# Binding along a helix of a STAS/SEC14 domain

An exposed tryptophan marks this site on a STAS/SEC14 domain-containing protein from Archangiaceae. It projects from a helix rich in valine and leucine, with a strand on one side and a patch of charged and nonpolar residues on the other.

Target sequence, possibly one domain of the protein: MNPISDIQEDDSLWPLLIVRFVGEPTTPQAEAHLQRMETVLERGERYVALFDSSGVTGMGLAEQRHLQAAWMRKHDARLRELRLGATYVMHSPVFWLTVNVVLSLKPSPSPYFITTKMDEAAEWAAKRLDEDGQEAAARRVREQFRLLPGRKTGTG

Starting design, a three-helix minibinder of 67 residues: MSGLSPRERRRAGREAVRRLRAGDAALRAFVREQVEGQDFEPNPAYTPEQRAAYALVERLRRALRER

The predicted pose of the binder on its target:
């Protein structure tokens, strides 16, 4: 039976973690997702998160946003230590603006970048990995998202 | 390096206000949660970007009250 909604973690490009929101996730799905995110932190490895909400069909529930905020407060120290950055893909300019406004007025445990375009989010994430010295990982991210390395004119 | 230019941000702000005033229930609920459930306060140390964000919060609050 296929779910109408879900929150999916994809670590196939680790240390890039992609979290995809599909439909209108339920509160149990949000709780299960947060439990899986605890295991991500337990890996003890630096990473970049990309939150993809392009498949969301609704606004989500306030309860779920409160759960995520509480989770982030609980894990603030580990997030500051391990999460190199968080980027968010939101297709709606209105939702982008609303979330961006709120985030800009509150402290964040890591750098963040909010965009309506997946390729911009992926490039931002790859740059975070480059800055952390993880050039092979950054290359894999750029290749997966078909990003062109605009500075490779002198490939000898 | 933001995802929207200043012009695009202004357009999105106007559209948000328009939809709130027109009674877009899903958007009204979302915005109410984001701006009424949290205490944002004036802060003289805000950067210009943060000041603009705070001004937008106040515009959204006003649009919620007007409907």
């Amino acid at each position: 039976m296929n779910p109408i909604s879900d929150i999916q973690e994809d670590d196939s490009l680790w240390p890039l973690l992609i979290v995809r929101f599909v439909g209108e996730p339920t509160t149990p799905q949000a709780e299960a997702h947060l439990q899986r995110m605890e295991t991500v932190l337990e890996r003890g490895e630096r990473y970049v998160a990309l939150f993809d909400s392009s498949g969301v069909t609704g606004m989500g529930l306030a309860e779920q946003r409160h759960l995520q905020a509480a989770w982030m407060r609980k894990h603030d120290a580990r997030l500051r230590e391990l999460r190199l950055g968080a980027t968010y893909v939101m297709h709606s300019p209105v939702f982008w603006l609303t979330v961006n406004v709120v985030l800009s007025l509150k402290p964040s445990p890591s750098p963040y970048f909010i965009t309506t375009k997946m390729d911009e989010a992926a490039e931002w994430a790859a740059k975070r990995l480059d800055e952390d010295g993880q050039e092979a990982a950054a290359r894999r991210v750029r290749e997966q998202f078909r990003l062109l390395p605009g500075r490779k004119t002198g490939t000898g | 390096m933001s995802g929207l230019s200043p012009r695009e941000r202004r357009r999105a702000g106007r559209e948000a206000v328009r939809r709130l005033r027109a009674g877009d229930a899903a958007l009204r609920a979302f915005v109410r949660e984001q701006v009424e459930g949290q205490d944002f306060e004036p802060n003289p140390a805000y950067t210009p970007e943060q000041r603009a964000a705070y001004a937008l919060v106040e515009r959204l609050r006003r649009a919620l009250r007007e409907r």

Every structure and binding effect described here is computed rather than measured. Each variant carries mutations in the binder and is compared with the reference, the best design so far. Its mutations are carried forward only if it becomes the new reference.

## The N-terminal loop and helix 2

Q: What do S2N and L4M in the N-terminal loop do together with A26R in helix 2?

A: Computed binding stays about the same. Binder Arg26 forms a salt bridge with target Glu24 and rests against Met59. Meanwhile, position 2 leaves target Trp96 and position 4 leaves Pro93, which may offset that gain.

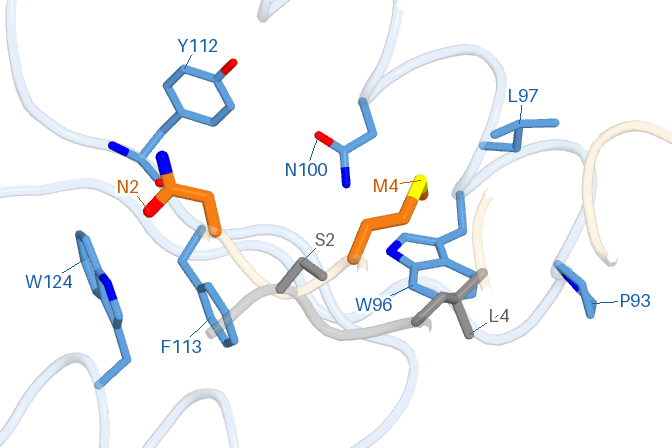
L4M and S2N are shown near target Pro93, Trp96 and Asn100, with old side chains gray, new ones orange and target residues blue. Dashes in these pictures mark polar contacts in a single prediction; the discussion ignores those that don't recur across predictions.

Q: What if L4M and A26R come with R7E in helix 1?

A: The prediction is again level. The bridge to target Glu24 forms and binder Met4 keeps the leucine's partners, but binder Leu27 loses target Phe95. Position 7 makes no lasting contact with either charge.

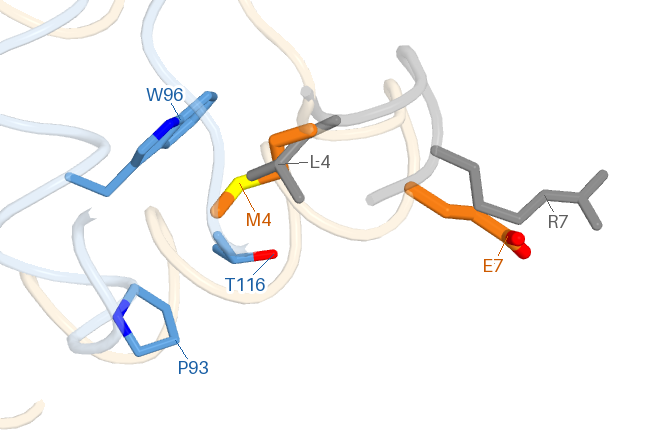
L4M and R7E appear with target Pro93 and Trp96.

Q: How does A26R fare with F30Y, also in helix 2, and G37D in the following loop?

A: This variant comes out ahead in the prediction and becomes the reference. Binder Tyr30 still lies against target Met59, Arg65 and Phe95, and adds a hydrogen bond to Thr98. Binder Arg26 bridges to target Glu24, while position 37 stays off the interface. Tyrosine plausibly suits a nonpolar patch with a polar edge, though its effect is not isolated.

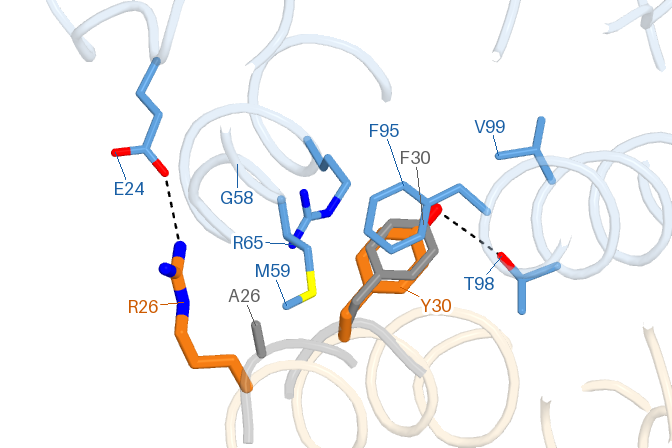
F30Y and A26R are drawn with target Glu24, Met59, Arg65, Phe95 and Thr98.

Q: What follows from Q34Y in helix 2 plus the loop mutations G3Y, Q38S and F40W?

A: Computed binding goes down. The variant cannot be placed reliably, so its contacts are unknown. In the reference, binder Gly3 shares a backbone hydrogen bond with target Ile114, binder Gln34 and Phe40 meet target Val102, and position 38 grazes Lys106. The bulky new rings may not fit.

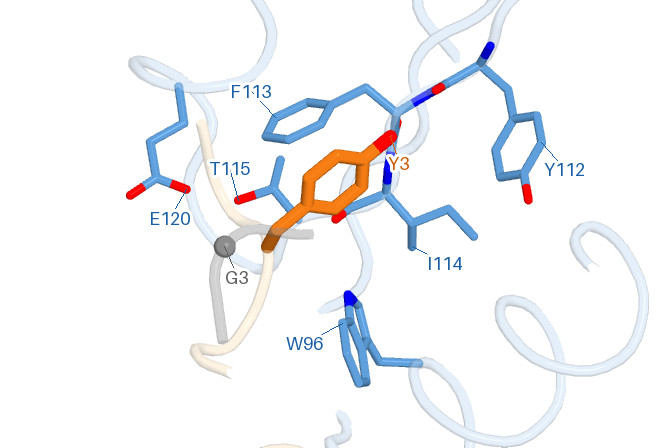
G3Y is laid onto the reference's pose, near target Trp96, Phe113 and Ile114.

Q: What happens with S2N, Q34M and, in helix 3, L56I?

A: Predicted binding barely moves. Binder Met34 adds target Thr98 to this position's Val102 contact, binder Asn2 gains a backbone hydrogen bond to target Trp96, and position 56 keeps its partners. Hydrogen bonds to target Ile114 and Thr98 disappear, perhaps cancelling the gains.

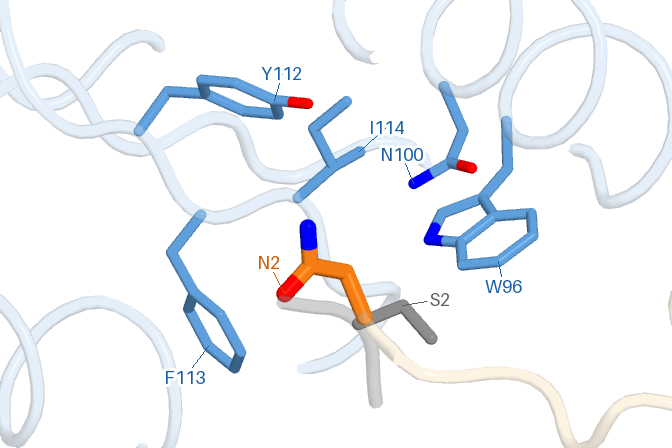
S2N is shown beside target Trp96, Phe113 and Ile114.

Q: And if S2N and Q34M are joined by Q38R and, in helix 3, E58R?

A: The variant is expected to be a stronger binder and becomes the reference. Binder Asn2 stays on target Trp96 and hydrogen-bonds to Asn100, a natural pairing of amides. Binder Met34 moves from target Val102 to Thr98, and binder Arg38 takes over Val102. Position 58 has no stable contact. The gain belongs to the set as a whole.

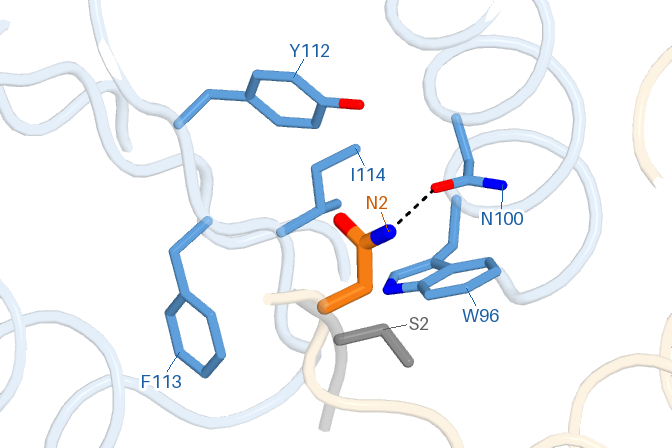
S2N appears with target Trp96 and Asn100.

## Around target Trp96 and Arg65

Q: What is the effect of N2Y with A12L and R19F in helix 1?

A: Computed binding falls sharply. Binder Tyr2 hydrogen-bonds to target Asn100 and Ser104 but leaves Trp96, while binder Leu12 switches from target Leu97 to Trp96. Binder Phe19 settles on target Val94, yet binder Tyr30 and Arg38 lose packing contacts. The extra bulk may disturb how the binder sits.

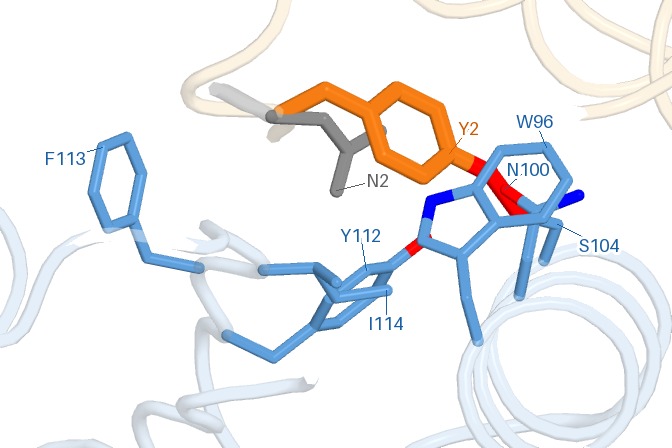
N2Y is drawn among target Trp96, Asn100, Ser104 and Ile114.

Q: How do N2S, E33I in helix 2 and V57F in helix 3 perform?

A: They are computed to be highly unfavorable. Binder Ile33 reaches target Gly60 and Leu61 and makes a backbone hydrogen bond to Arg65, but cannot keep glutamate's salt bridge. The bridge to target Glu24 also goes, as does position 2's bond to Asn100. Closer packing of binder Phe57 on target Val101 and Leu105 apparently cannot compensate.

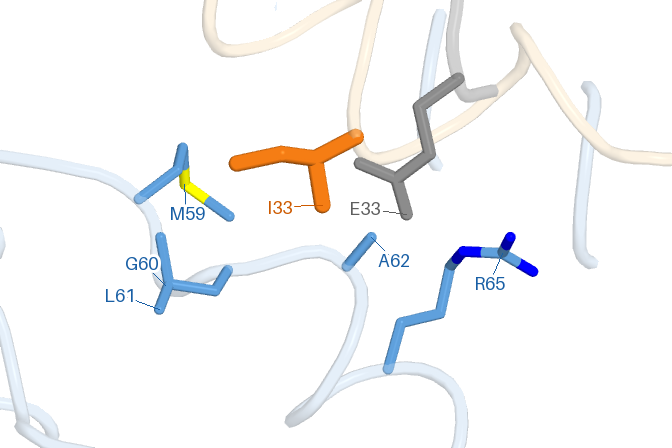
E33I is shown with target Gly60, Leu61, Ala62 and Arg65.

Q: What comes of L4K with two tryptophans in helix 1, A12W and A16W?

A: The variant comes out far behind in the prediction. Binder Lys4 lets go of target Trp96, which binder Trp12 now touches, and binder Trp16 covers target Pro93, Val94 and Leu97. The binder shifts, and its Tyr30 loses target Arg65 and Phe95. The small alanines probably allow a close approach that tryptophans block.

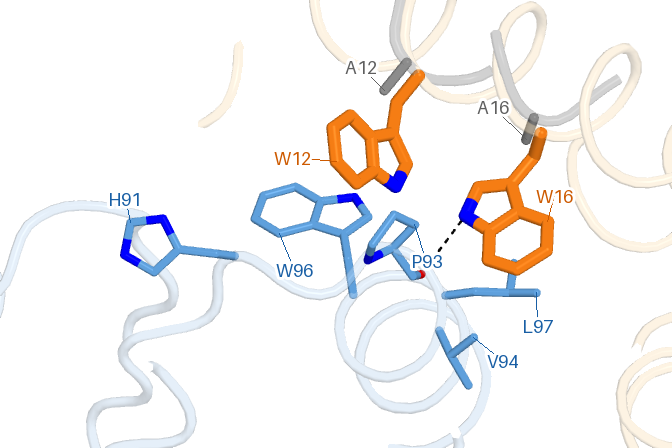
A12W and A16W appear with target Pro93, Val94, Trp96 and Leu97.

## Around target Leu97

Q: What does L56I do alone?

A: Computed binding goes up, and this becomes the reference. Both isomers touch target Leu97 and Val101, so the partners alone do not explain the gain; isoleucine's branching may fit better here. Elsewhere, binder Ala53 replaces Phe40 on target Val101, and binder Asn2 gains a backbone bond to target Ile114. Context seems to matter, since the earlier combination containing L56I is neutral.

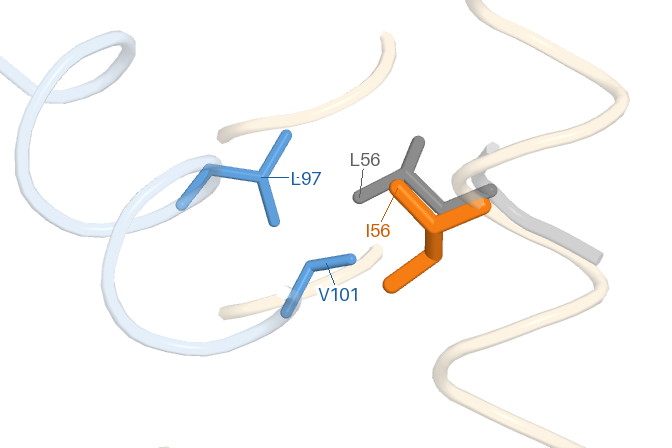
L56I is drawn beside target Leu97 and Val101.

Q: Where do G3N, L4E, R9V in helix 1 and the reversal I56L lead?

A: The result is expected to be a much weaker binder. No trustworthy pose emerges to explain why. In the reference, binder Leu4 lies on target Trp96 and Asn100, and binder Arg9 on target Leu97. A charge at position 4 may suit that surface poorly, and the favorable isoleucine is also gone.

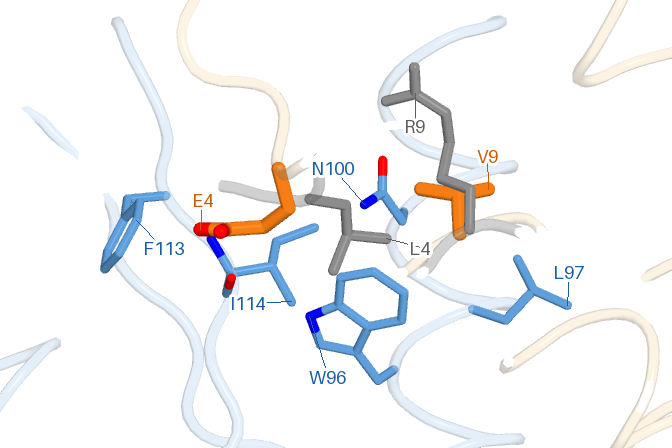
L4E and R9V are shown with target Trp96, Leu97 and Asn100.

Q: How does L4M fare with G13L in helix 1 and A25P in helix 2?

A: The combination is computed to be favorable and becomes the reference. Binder Met4 adds target Leu97 to its contacts, and binder Leu13 presses on the same residue, which glycine only grazes. Binder Pro25 stays clear of the target, and binder Asn2 trades its bond with target Ile114 for one with the Tyr112 backbone. Fuller burial of target Leu97 is a plausible reason, though no single mutation can be credited.

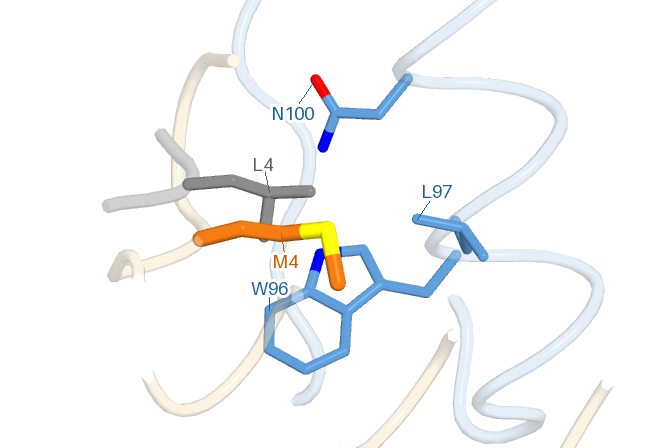
L4M appears beside target Trp96, Leu97 and Asn100.

## The charged patch and target Thr98

Q: What happens with A16S, R26D, E33K and F40Y?

A: Computed binding drops steeply. Binder Asp26 and Lys33 now share the charges of their former partners, target Glu24 and Arg65, and both salt bridges vanish, a likely cause. Binder Tyr40 also loses target Val102, while position 16 remains a marginal contact.

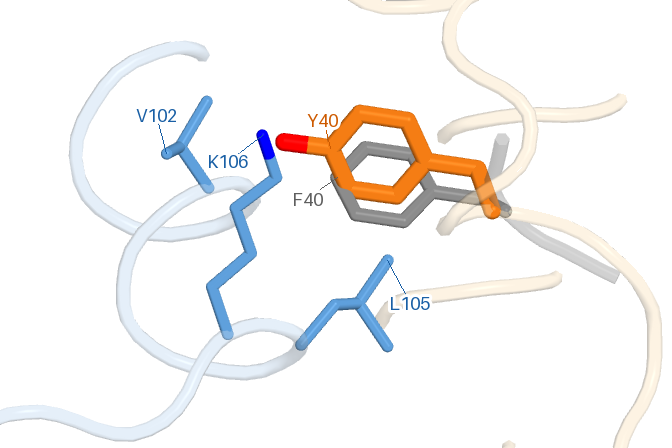
F40Y is drawn with target Val102, Leu105 and Lys106.

Q: What about A16E and R19H in helix 1, L27M in helix 2 and V57K in helix 3?

A: This set finishes far behind in the prediction. Binder Glu16 hydrogen-bonds to target Thr98, while binder Tyr30 loses that bond. Binder His19 leaves target Val94, and position 27 keeps its partners. Placing binder Glu16 on target Val94 and binder Lys57 on target Leu105 may be costly, because charges prefer water to nonpolar surfaces.

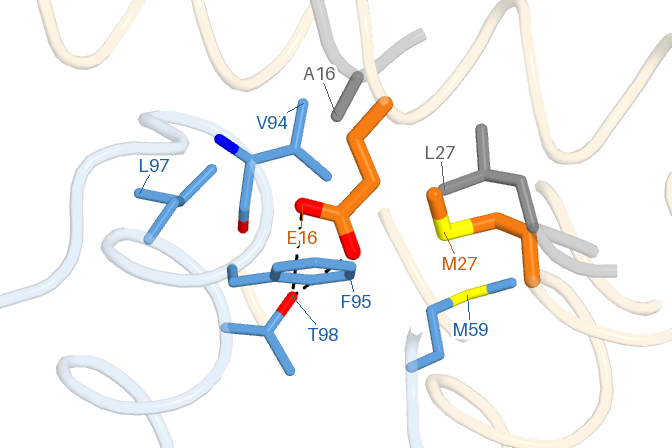
A16E and L27M are shown with target Met59, Val94 and Thr98.

Q: What do M4L, Y30F and M34Q, all returns to starting residues, do?

A: A much weaker binder is predicted. Lacking the hydroxyl, binder Phe30 cannot hydrogen-bond to target Thr98, and it also loses Met59 and Val94. Position 4 gives up target Leu97, and position 34 gives up Val99. This supports the three replaced residues as a group.

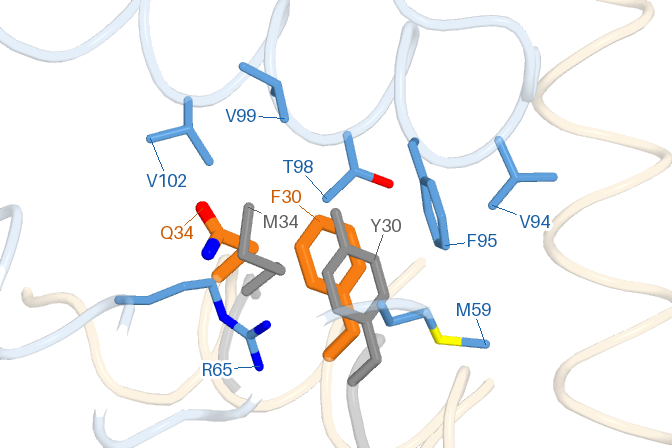
Y30F and M34Q appear with target Met59, Val94, Thr98 and Val99.

## The N-terminal loop and helix 1

Q: How do N2F, M4L and S5T in the loop combine with A12L?

A: They are computed to be strongly unfavorable. Binder Phe2 touches target Trp96 and Asn100 but loses asparagine's hydrogen bonds. Position 4 retains only target Trp96, and position 5 remains out of contact. Binder Leu12 again turns to target Trp96, leaving Pro93 and Leu97, which suggests limited room.

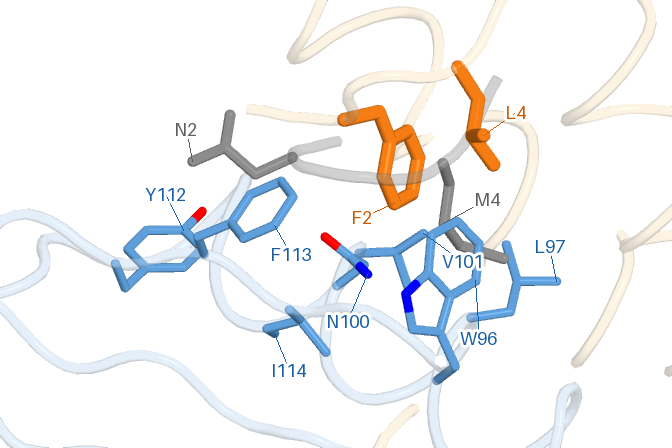
N2F and M4L are drawn with target Trp96, Leu97, Asn100 and Tyr112.

Q: What does R9G do alone?

A: Computed binding is essentially unchanged, so the reference stays. Binder Arg9 only brushes target Leu97 in this design, as does glycine, so its side chain seems to add little. Binder Ala12 exchanges target Pro93 for Trp96.

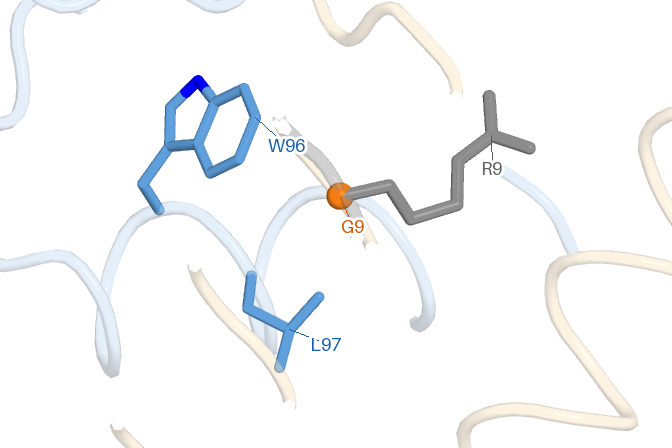
R9G is shown near target Trp96 and Leu97.

## The whole interface

The best design overall is the variant that adds L4M, G13L and A25P. It inherits S2N, A26R, F30Y, Q34M, G37D, Q38R, L56I and E58R, and comes out far ahead of the start in the prediction, with a confidently modelled interface.

Final sequence: MNGMSPRERRRALREAVRRLRAGDPRLRAYVREMVEDRDFEPNPAYTPEQRAAYAIVRRLRRALRER

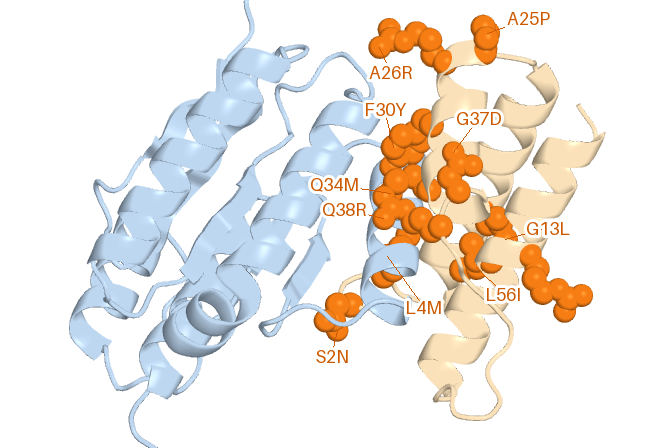
The final complex shows the target in pale blue and the binder in pale orange, with side chains that differ from the start as orange spheres.

The predictions favor nonpolar cover along the target helix. Binder Met4, Leu13 and Ile56 surround target Leu97, with Met4 also on target Trp96. Binder Met34 covers target Thr98 and Val99, and binder Phe40, Tyr46, Ala53 and Tyr54 gather around target Leu105.

They also favor matched polar partners: a tyrosine at binder position 30 that both packs and bonds to target Thr98, an asparagine at 2 near target Asn100 and the strand, a positive residue at 26 for target Glu24, and a negative one at 33 for target Arg65.

The predictions disfavor bulk at binder positions 12 and 16, aromatic rings at 2, charges at 4, 16 or 57, and loss of the salt bridges. Each of these warnings comes from variants with several mutations, so it describes a pattern rather than an isolated effect.